# Minibinder design against a Phycisphaerales Ryr domain-containing protein

The target was a ryanodine receptor Ryr domain-containing protein from Phycisphaerales.

Target sequence: MSRPRDVLPPDRLADAAEAALQAAVEFADHNNGAWVYPAALMGTPDQPDCLAPYTKWEIEQACEFLVRLGYIEKRAA

Starting binder: QSPVQFYRPKAGVSANLEDNLLDVLEELAAKGSASLLKKVKKIKKKIKKIKDPEARKKFRKALVKFIAALQNGDEDAIEDFIDFLLKLVA

Predicted complex (target, then binder):
């Protein structure tokens, strides 16, 4: 089953959002509240384990969902 | 040409999405009625005591339905969702 450009299915979105939230919180905790682009960590030695099952697109969708919920802030680089 | 976006958790935000979603539900319930708010507070208290894997799976599926309602902007479905969760934790 493929959803190439559509919104993530809600169950997949929930899983991706948990991973993205964990990554952002842990990054901020370890880096004195620093801002993170979680997708930039993916595919690197620094990739948080919780992000491994997802694509960059999925994690970006998850972060945008978390912004809509009001739990994370967004800033352009 | 998608711009790179940087993210930071707001102060006090939990790494646990379930807790954060229950807080959103509580906020929405408070806008609805004191009765809904009381039900959500009961759900939050009781859900911590559920250890049965089948019940935890049902709770997770219900939260996924809540996420779907949030994606569609369907706040009116919130009452039925709260009643479902209350029966689940009863």
């Amino acid at each position: 089953m493929s959803r190439p450009r559509d919104v993530l299915p809600p169950d997949r979105l929930a899983d991706a959002a948990e991973a993205a939230l964990q990554a952002a919180v842990e990054f901020a905790d370890h880096n004195n509240g620093a801002w993170v682009y979680p997708a930039a960590l993916m595919g690197t030695p620094d990739q948080p384990d919780c992000l491994a099952p997802y694509t960059k697109w999925e994690i970006e969708q998850a972060c945008e969902f978390l912004v809509r919920l009001g739990y994370i802030e967004k800033r352009a680089a | 040409q998608s711009p790179v976006q940087f993210y930071r958790p707001k102060a006090g935000v939990s790494a646990n999405l379930e807790d954060n979603l229950l807080d959103v539900l509580e906020e929405l319930a408070a806008k609805g009625s004191a009765s809904l708010l009381k039900k959500v507070k009961k759900i939050k208290k009781k859900i911590k005591k559920i250890k049965d894997p089948e019940a935890r799976k049902k709770f997770r599926k219900a939260l996924v339905k809540f996420i779907a309602a949030l994606q569609n902007g369907d706040e009116d479905a919130i009452e039925d969702f709260i009643d479902f969760l209350l029966k689940l934790v009863a």

All structures and binding effects here are model predictions and should not be taken as experimental results.

## The binder's strand, loops and helices

When p.Val4Tyr and p.Arg8Tyr were put into the starting binder, predicted affinity fell. Binder Val4 had lain against target Tyr37 and Ala77, while Arg8 had rested on target Trp35 and held Glu73 through a backbone hydrogen bond and a salt bridge. The mutant could not be placed reliably on the target, so neither tyrosine could be singled out.

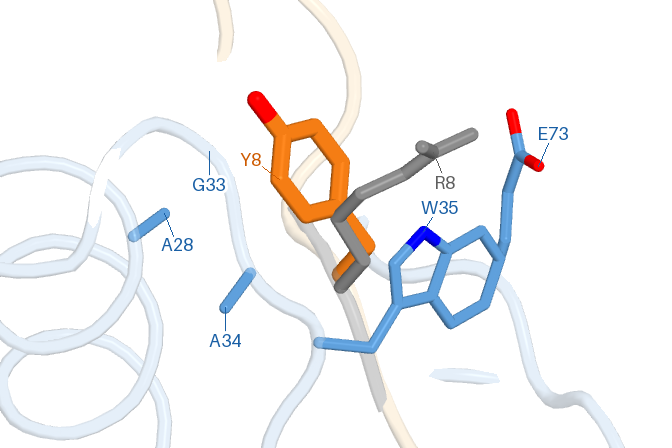
The p.Arg8Tyr edit near target Trp35 and Glu73, with the old side chain gray, the new one orange and target residues blue. Throughout, dashed lines are the polar contacts of just the one model drawn; the text goes by what most predictions agree on, which may be fewer bonds.

The predicted binding verdict for p.Val24Ala with p.Lys61Arg was greatly improved. In the binder's third helix, Lys61 had lacked a stable partner, whereas Arg61 lay against target Asp11 and formed a salt bridge with Asp15. Arginine's broad guanidinium group may suit these carboxylates better than lysine's amine. In the first helix, Ala24 largely withdrew from target Tyr71, which binder Leu17 now reached. Either edit could have contributed, and both were carried forward in the new incumbent, the best design so far.

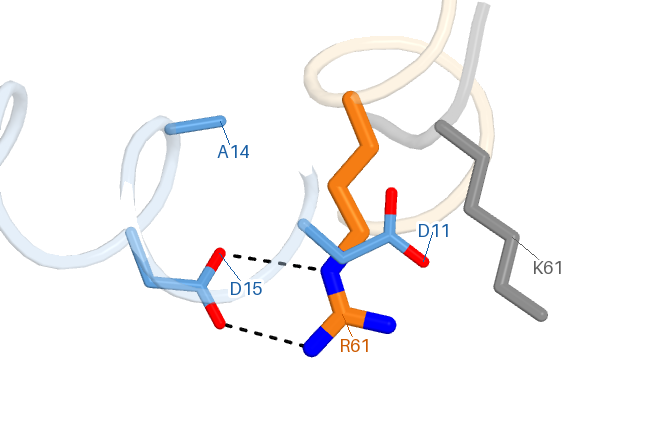
The p.Lys61Arg edit near target Asp11, Ala14 and Asp15, with the old binder laid onto the new pose.

Following p.Ser2His and p.Arg8Lys, computed affinity stayed about level with the incumbent's, and neither edit was kept. Binder position 2 had no lasting contact before or after. On the strand, Lys8 lost the salt bridge to target Glu73 but retained the backbone bond and the Trp35 contact, and added a hydrogen bond to the backbone of Gly33. The salt bridge therefore looked replaceable.

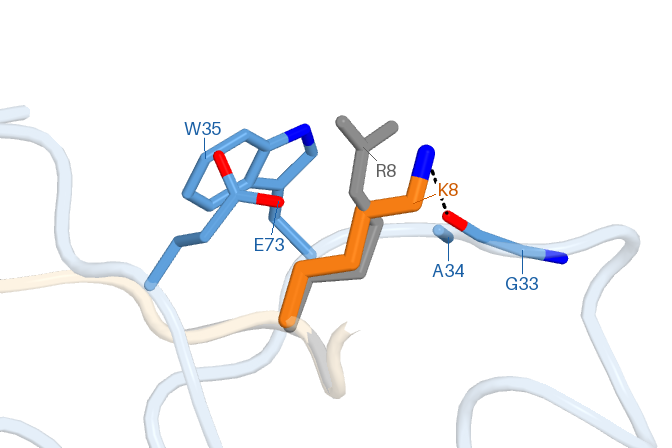
The p.Arg8Lys edit beside target Gly33, Trp35 and Glu73.

With p.Gln5Leu and p.Pro9Lys, the binder was predicted to grip the target worse. Binder position 5 only grazed the target with either residue. Pro9 had nestled against target Ala24, Val25 and Ala28, but Lys9 met Leu21 and Val25 instead, and binder Val13 lost Leu21. A compact ring probably fitted this nonpolar patch better than a long charged chain, though the proline edit was not tested alone.

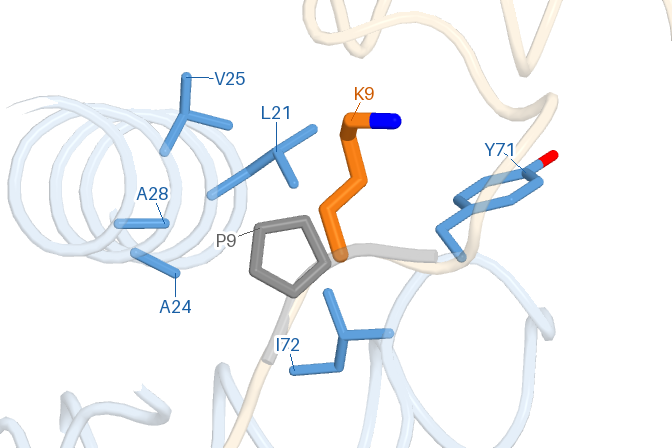
The p.Pro9Lys edit near target Leu21, Ala24, Val25 and Ala28.

When p.Gln5Trp and p.Arg8Lys went into the binder, modelled affinity held roughly steady, and the incumbent remained. Binder Trp5 settled against target Lys74, Arg75 and Ala76, which glutamine had only brushed. Lys8 again traded the Glu73 salt bridge for a bond to target Gly33. The added aromatic contact brought no evident net gain.

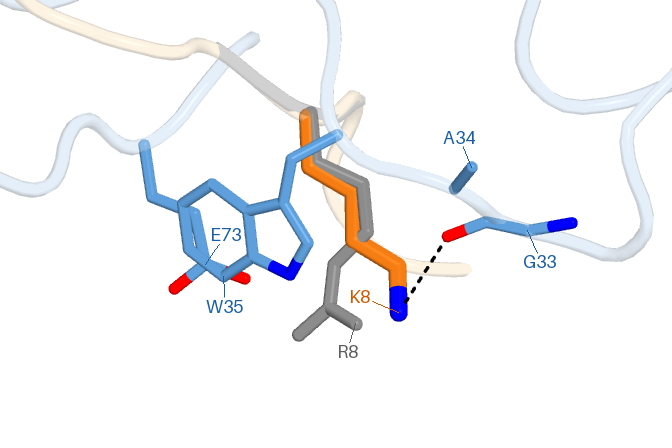
The p.Arg8Lys edit with target Gly33, Ala34, Trp35 and Glu73.

For p.Ser2Glu with p.Val13Tyr, the computed verdict was worsened binding. Binder position 2 still had no stable partner. Val13, in the loop after the strand, had touched both Leu21 and Tyr71 of the target. Tyr13 kept only Tyr71, and binder Lys10 shifted away from target Gly70. The ring may have been too large to sit where valine had.

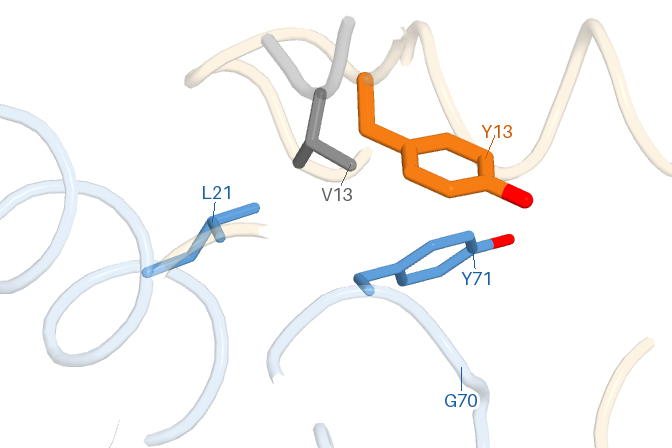
The p.Val13Tyr edit beside target Leu21, Gly70 and Tyr71.

Following p.Ala15Val and p.Val64Trp, predicted affinity decreased sharply relative to the incumbent. The binder's loop residue Ala15 had touched target Val25, and its third-helix Val64 had sat against target Ala14 and Phe65. Both edits added bulk at existing contacts, so crowding was plausible, but the mutant gave no trustworthy pose in which to check.

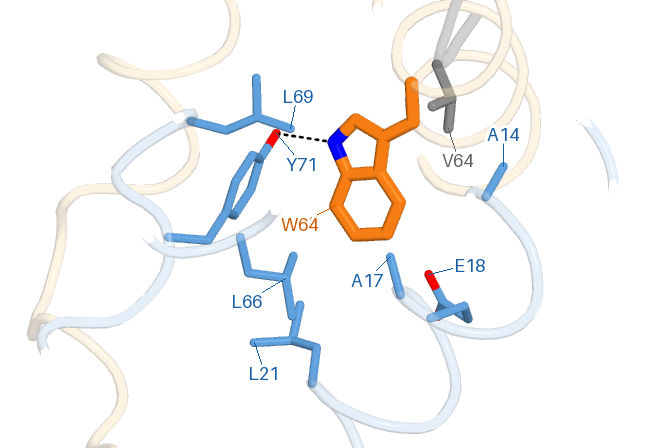
The p.Val64Trp edit near target Ala14, Ala17, Leu21, Leu66 and Leu69.

With p.Gln5Tyr and p.Phe6Ala, the binder was expected to grip the target better. Binder Tyr5 lay against target Lys74, replacing a glancing contact. Ala6 gave up phenylalanine's contacts with target Val36, Tyr37 and Ala77 but kept Trp35 and the backbone bond to Arg75. Target Tyr37 now met binder Pro3 and Tyr7 instead of Val4, suggesting that the strand had resettled. The gain could not be divided between the edits, and both entered the incumbent.

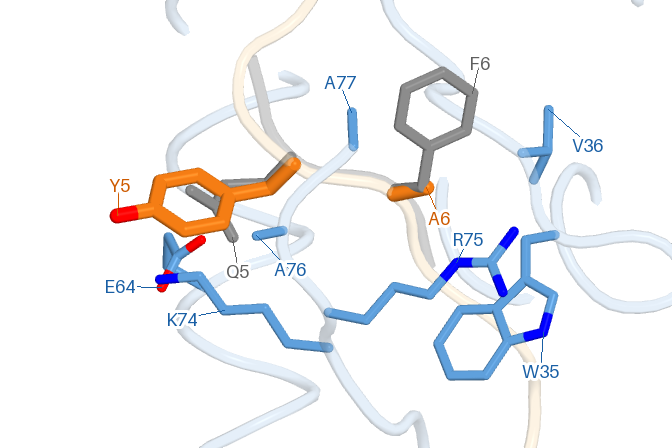
The p.Phe6Ala and p.Gln5Tyr edits near target Trp35, Val36, Lys74 and Arg75.

## The target's acidic patch

When p.Arg60Ala and p.Arg61Asn were introduced, predicted affinity fell steeply. Binder Ala60 lost arginine's salt bridge to target Glu18. Asn61 hydrogen-bonded to target Asp11 but no longer paired with Asp15, which binder Lys57 took up. Neither new interaction appeared to make up for removing positive charge opposite an acidic helix.

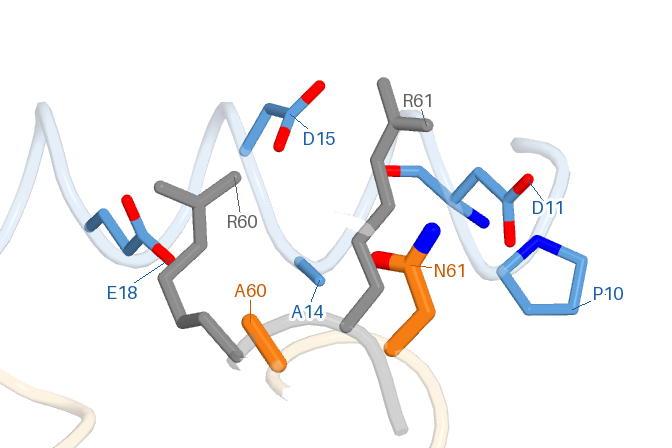
The p.Arg61Asn and p.Arg60Ala edits opposite target Asp11, Asp15 and Glu18.

The modelled verdict for p.Val13Leu with p.Arg61His was much worsened binding. Binder Leu13, like tyrosine earlier, kept target Tyr71 but lost Leu21. His61 still touched target Asp11 and Asp15, with a hydrogen bond to Asp15 replacing the salt bridge. Shorter and mostly uncharged, histidine was probably a poor substitute for arginine, although the loop edit may have shared in the loss.

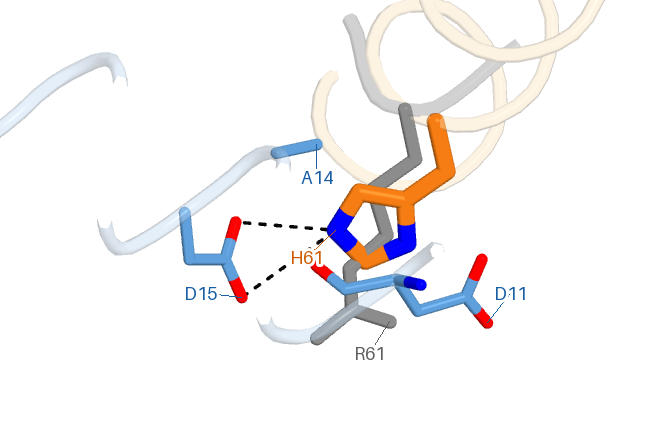
The p.Arg61His edit near target Asp11, Ala14 and Asp15.

## Around the target's Tyr71

Following p.Ala6His and p.Asn20Ser, expected affinity dropped far below the incumbent's. Binder Ala6 had touched target Trp35 and bonded to the Arg75 backbone. Asn20, in the first helix, had leaned on target Tyr71 and hydrogen-bonded to it through its own backbone. No dependable pose emerged, leaving the cause unresolved.

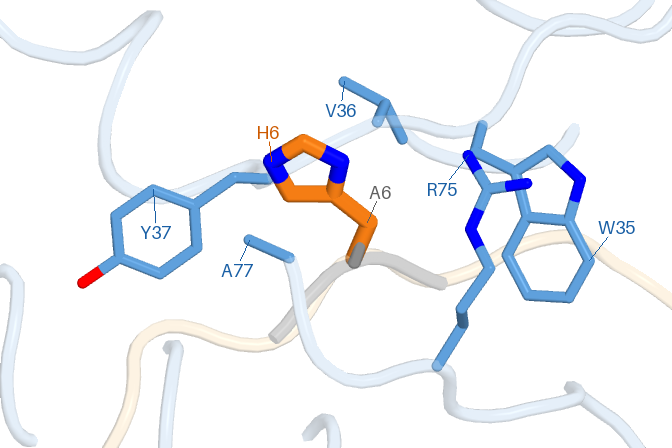
The p.Ala6His edit near target Trp35, Val36, Tyr37 and Arg75.

With p.Lys10Glu and p.Asn20Thr, the binder was predicted to grip the target far worse. The binder's loop residue Lys10 had run along target Gly70, Tyr71 and Ile72, sharing a backbone bond with Tyr71. Both edits thus altered residues holding Tyr71, and one reversed a charge near target Glu73. The mutant's placement was too uncertain to show which mattered.

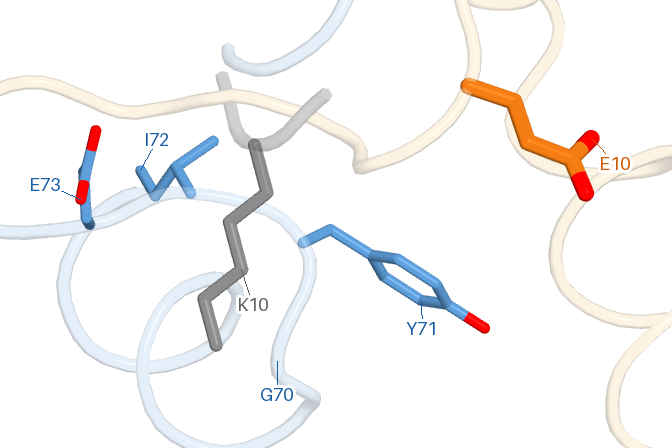
The p.Lys10Glu edit near target Gly70, Tyr71, Ile72 and Glu73, with the mutant laid onto the earlier design's pose.

When p.Lys10Glu and p.Ser14Asp were put into the binder, computed affinity fell heavily. Binder Glu10 kept the backbone bond to target Tyr71 but lost Gly70 and sat close to the like-charged Glu73. Asp14 lost serine's faint contacts with target Leu21 and Val25, and binder Tyr7 stopped resting on target Tyr37 and Glu64. Repulsion from Glu73 was a plausible contributor to both Glu10 results, though neither isolated it.

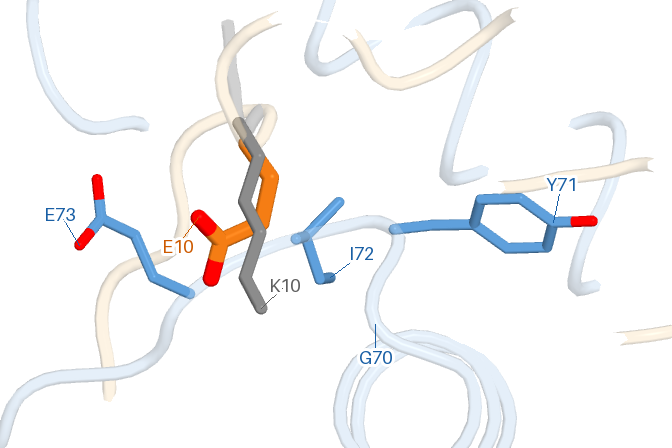
The p.Lys10Glu edit beside target Tyr71, Ile72 and Glu73.

## Helix and strand contacts

The predicted verdict for p.Arg60Ala with p.Lys65Tyr was greatly worsened binding. Binder Ala60 again gave up the salt bridge to target Glu18. Lys65 had touched target Pro10 and paired with Asp11, whereas Tyr65 found no stable partner. Arg61 alone was apparently not enough to hold the acidic patch.

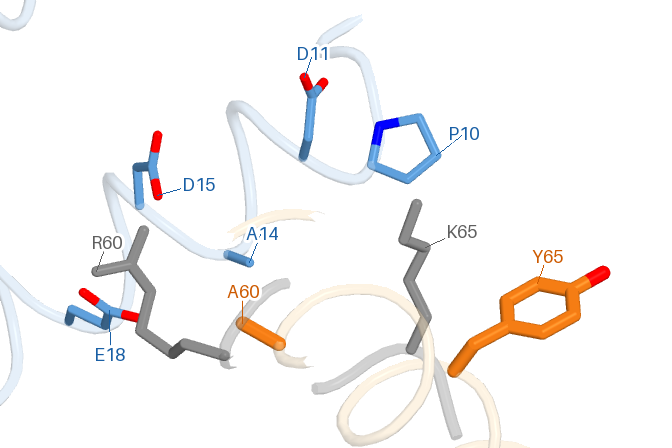
The p.Lys65Tyr and p.Arg60Ala edits opposite target Pro10, Asp11 and Glu18.

Following p.Ala6Tyr and p.Lys10Gln, modelled affinity decreased against the incumbent. Binder Tyr6 regained the contacts with target Val36, Tyr37 and Ala77 that phenylalanine had made, while binder Tyr7 lost Tyr37. Gln10 kept its backbone bond to target Tyr71 but lost Gly70. The ring may have undone the strand's resettling, or the missing positive charge may have mattered.

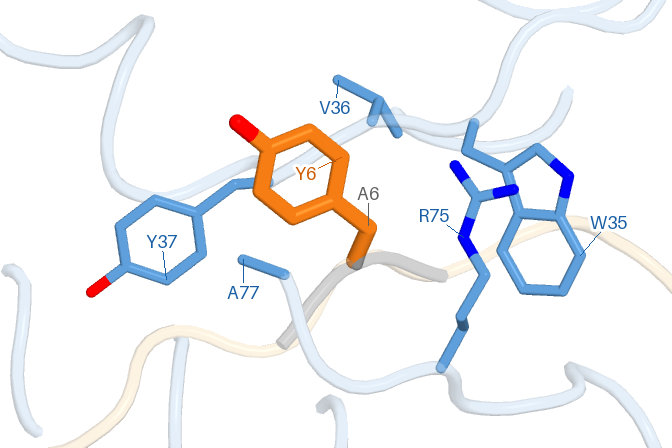
The p.Ala6Tyr edit near target Trp35, Val36, Tyr37 and Ala77.

With p.Tyr5Phe and p.Leu17Arg, the binder was expected to grip the target much worse. Binder Phe5 kept tyrosine's contact with target Lys74. Leu17, in the first helix, had fitted among target Ala17, Glu18, Leu21 and Tyr71, but Arg17 touched only Leu21. Binder Val13 and Ala15 also lost nonpolar contacts, and Asn20 lost its bond to target Tyr71. Placing a charge in this largely hydrophobic site seemed the likelier cause.

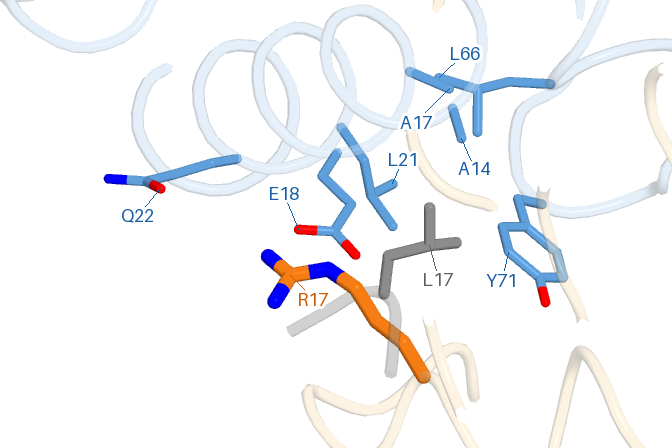
The p.Leu17Arg edit among target Ala17, Glu18, Leu21 and Tyr71.

## The assembled interface

The best design carried p.Gln5Tyr, p.Phe6Ala, p.Val24Ala and p.Lys61Arg. It was predicted to bind far better than the starting binder, with a confidently modelled interface.

Final binder: QSPVYAYRPKAGVSANLEDNLLDALEELAAKGSASLLKKVKKIKKKIKKIKDPEARKKFRRALVKFIAALQNGDEDAIEDFIDFLLKLVA

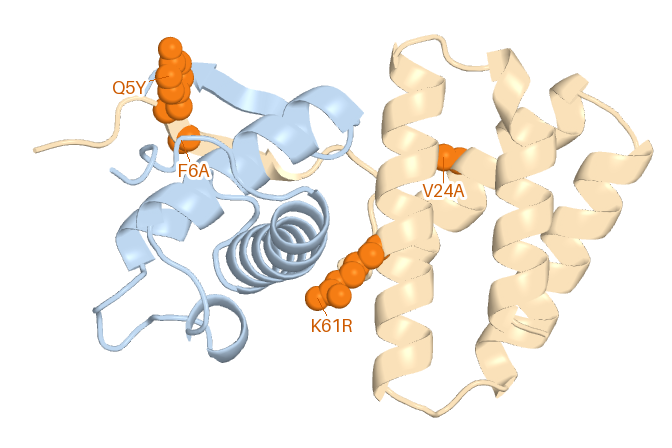
The whole final complex, with the target pale blue, the binder pale orange and side chains that differ from the start as orange spheres.

## What the target wants from a binder

Every mutant combined edits, so preferences at single positions remained inferences.

The predictions favored a binder strand and adjoining loops that made backbone hydrogen bonds to target Val36, Tyr71, Glu73, Arg75 and Ala77. Binder Tyr7, never edited, lay among target Pro38, Cys63, Val67 and Ile72 and hydrogen-bonded to Glu64. Tyrosine at binder position 5 was favored together with alanine at 6. Position 8 accepted arginine or lysine, and lysine was preferred at 10.

Against the surface around target Leu21, Val25 and Tyr71, the models favored modest nonpolar side chains: binder Pro9, Val13, Ala15 and Leu17, supported by Asn20 and a small Ala24. On the third helix, they favored Val64 against target Ala14 and Phe65, with long positive side chains at Arg60, Arg61 and Lys65 meeting target Glu18, Asp15 and Asp11 respectively.

The predictions argued against neutralizing those basic residues, placing an acid at binder position 10, putting charge at 9 or 17, replacing Asn20 with serine or threonine, or adding bulk at 6, 13, 15 or 64.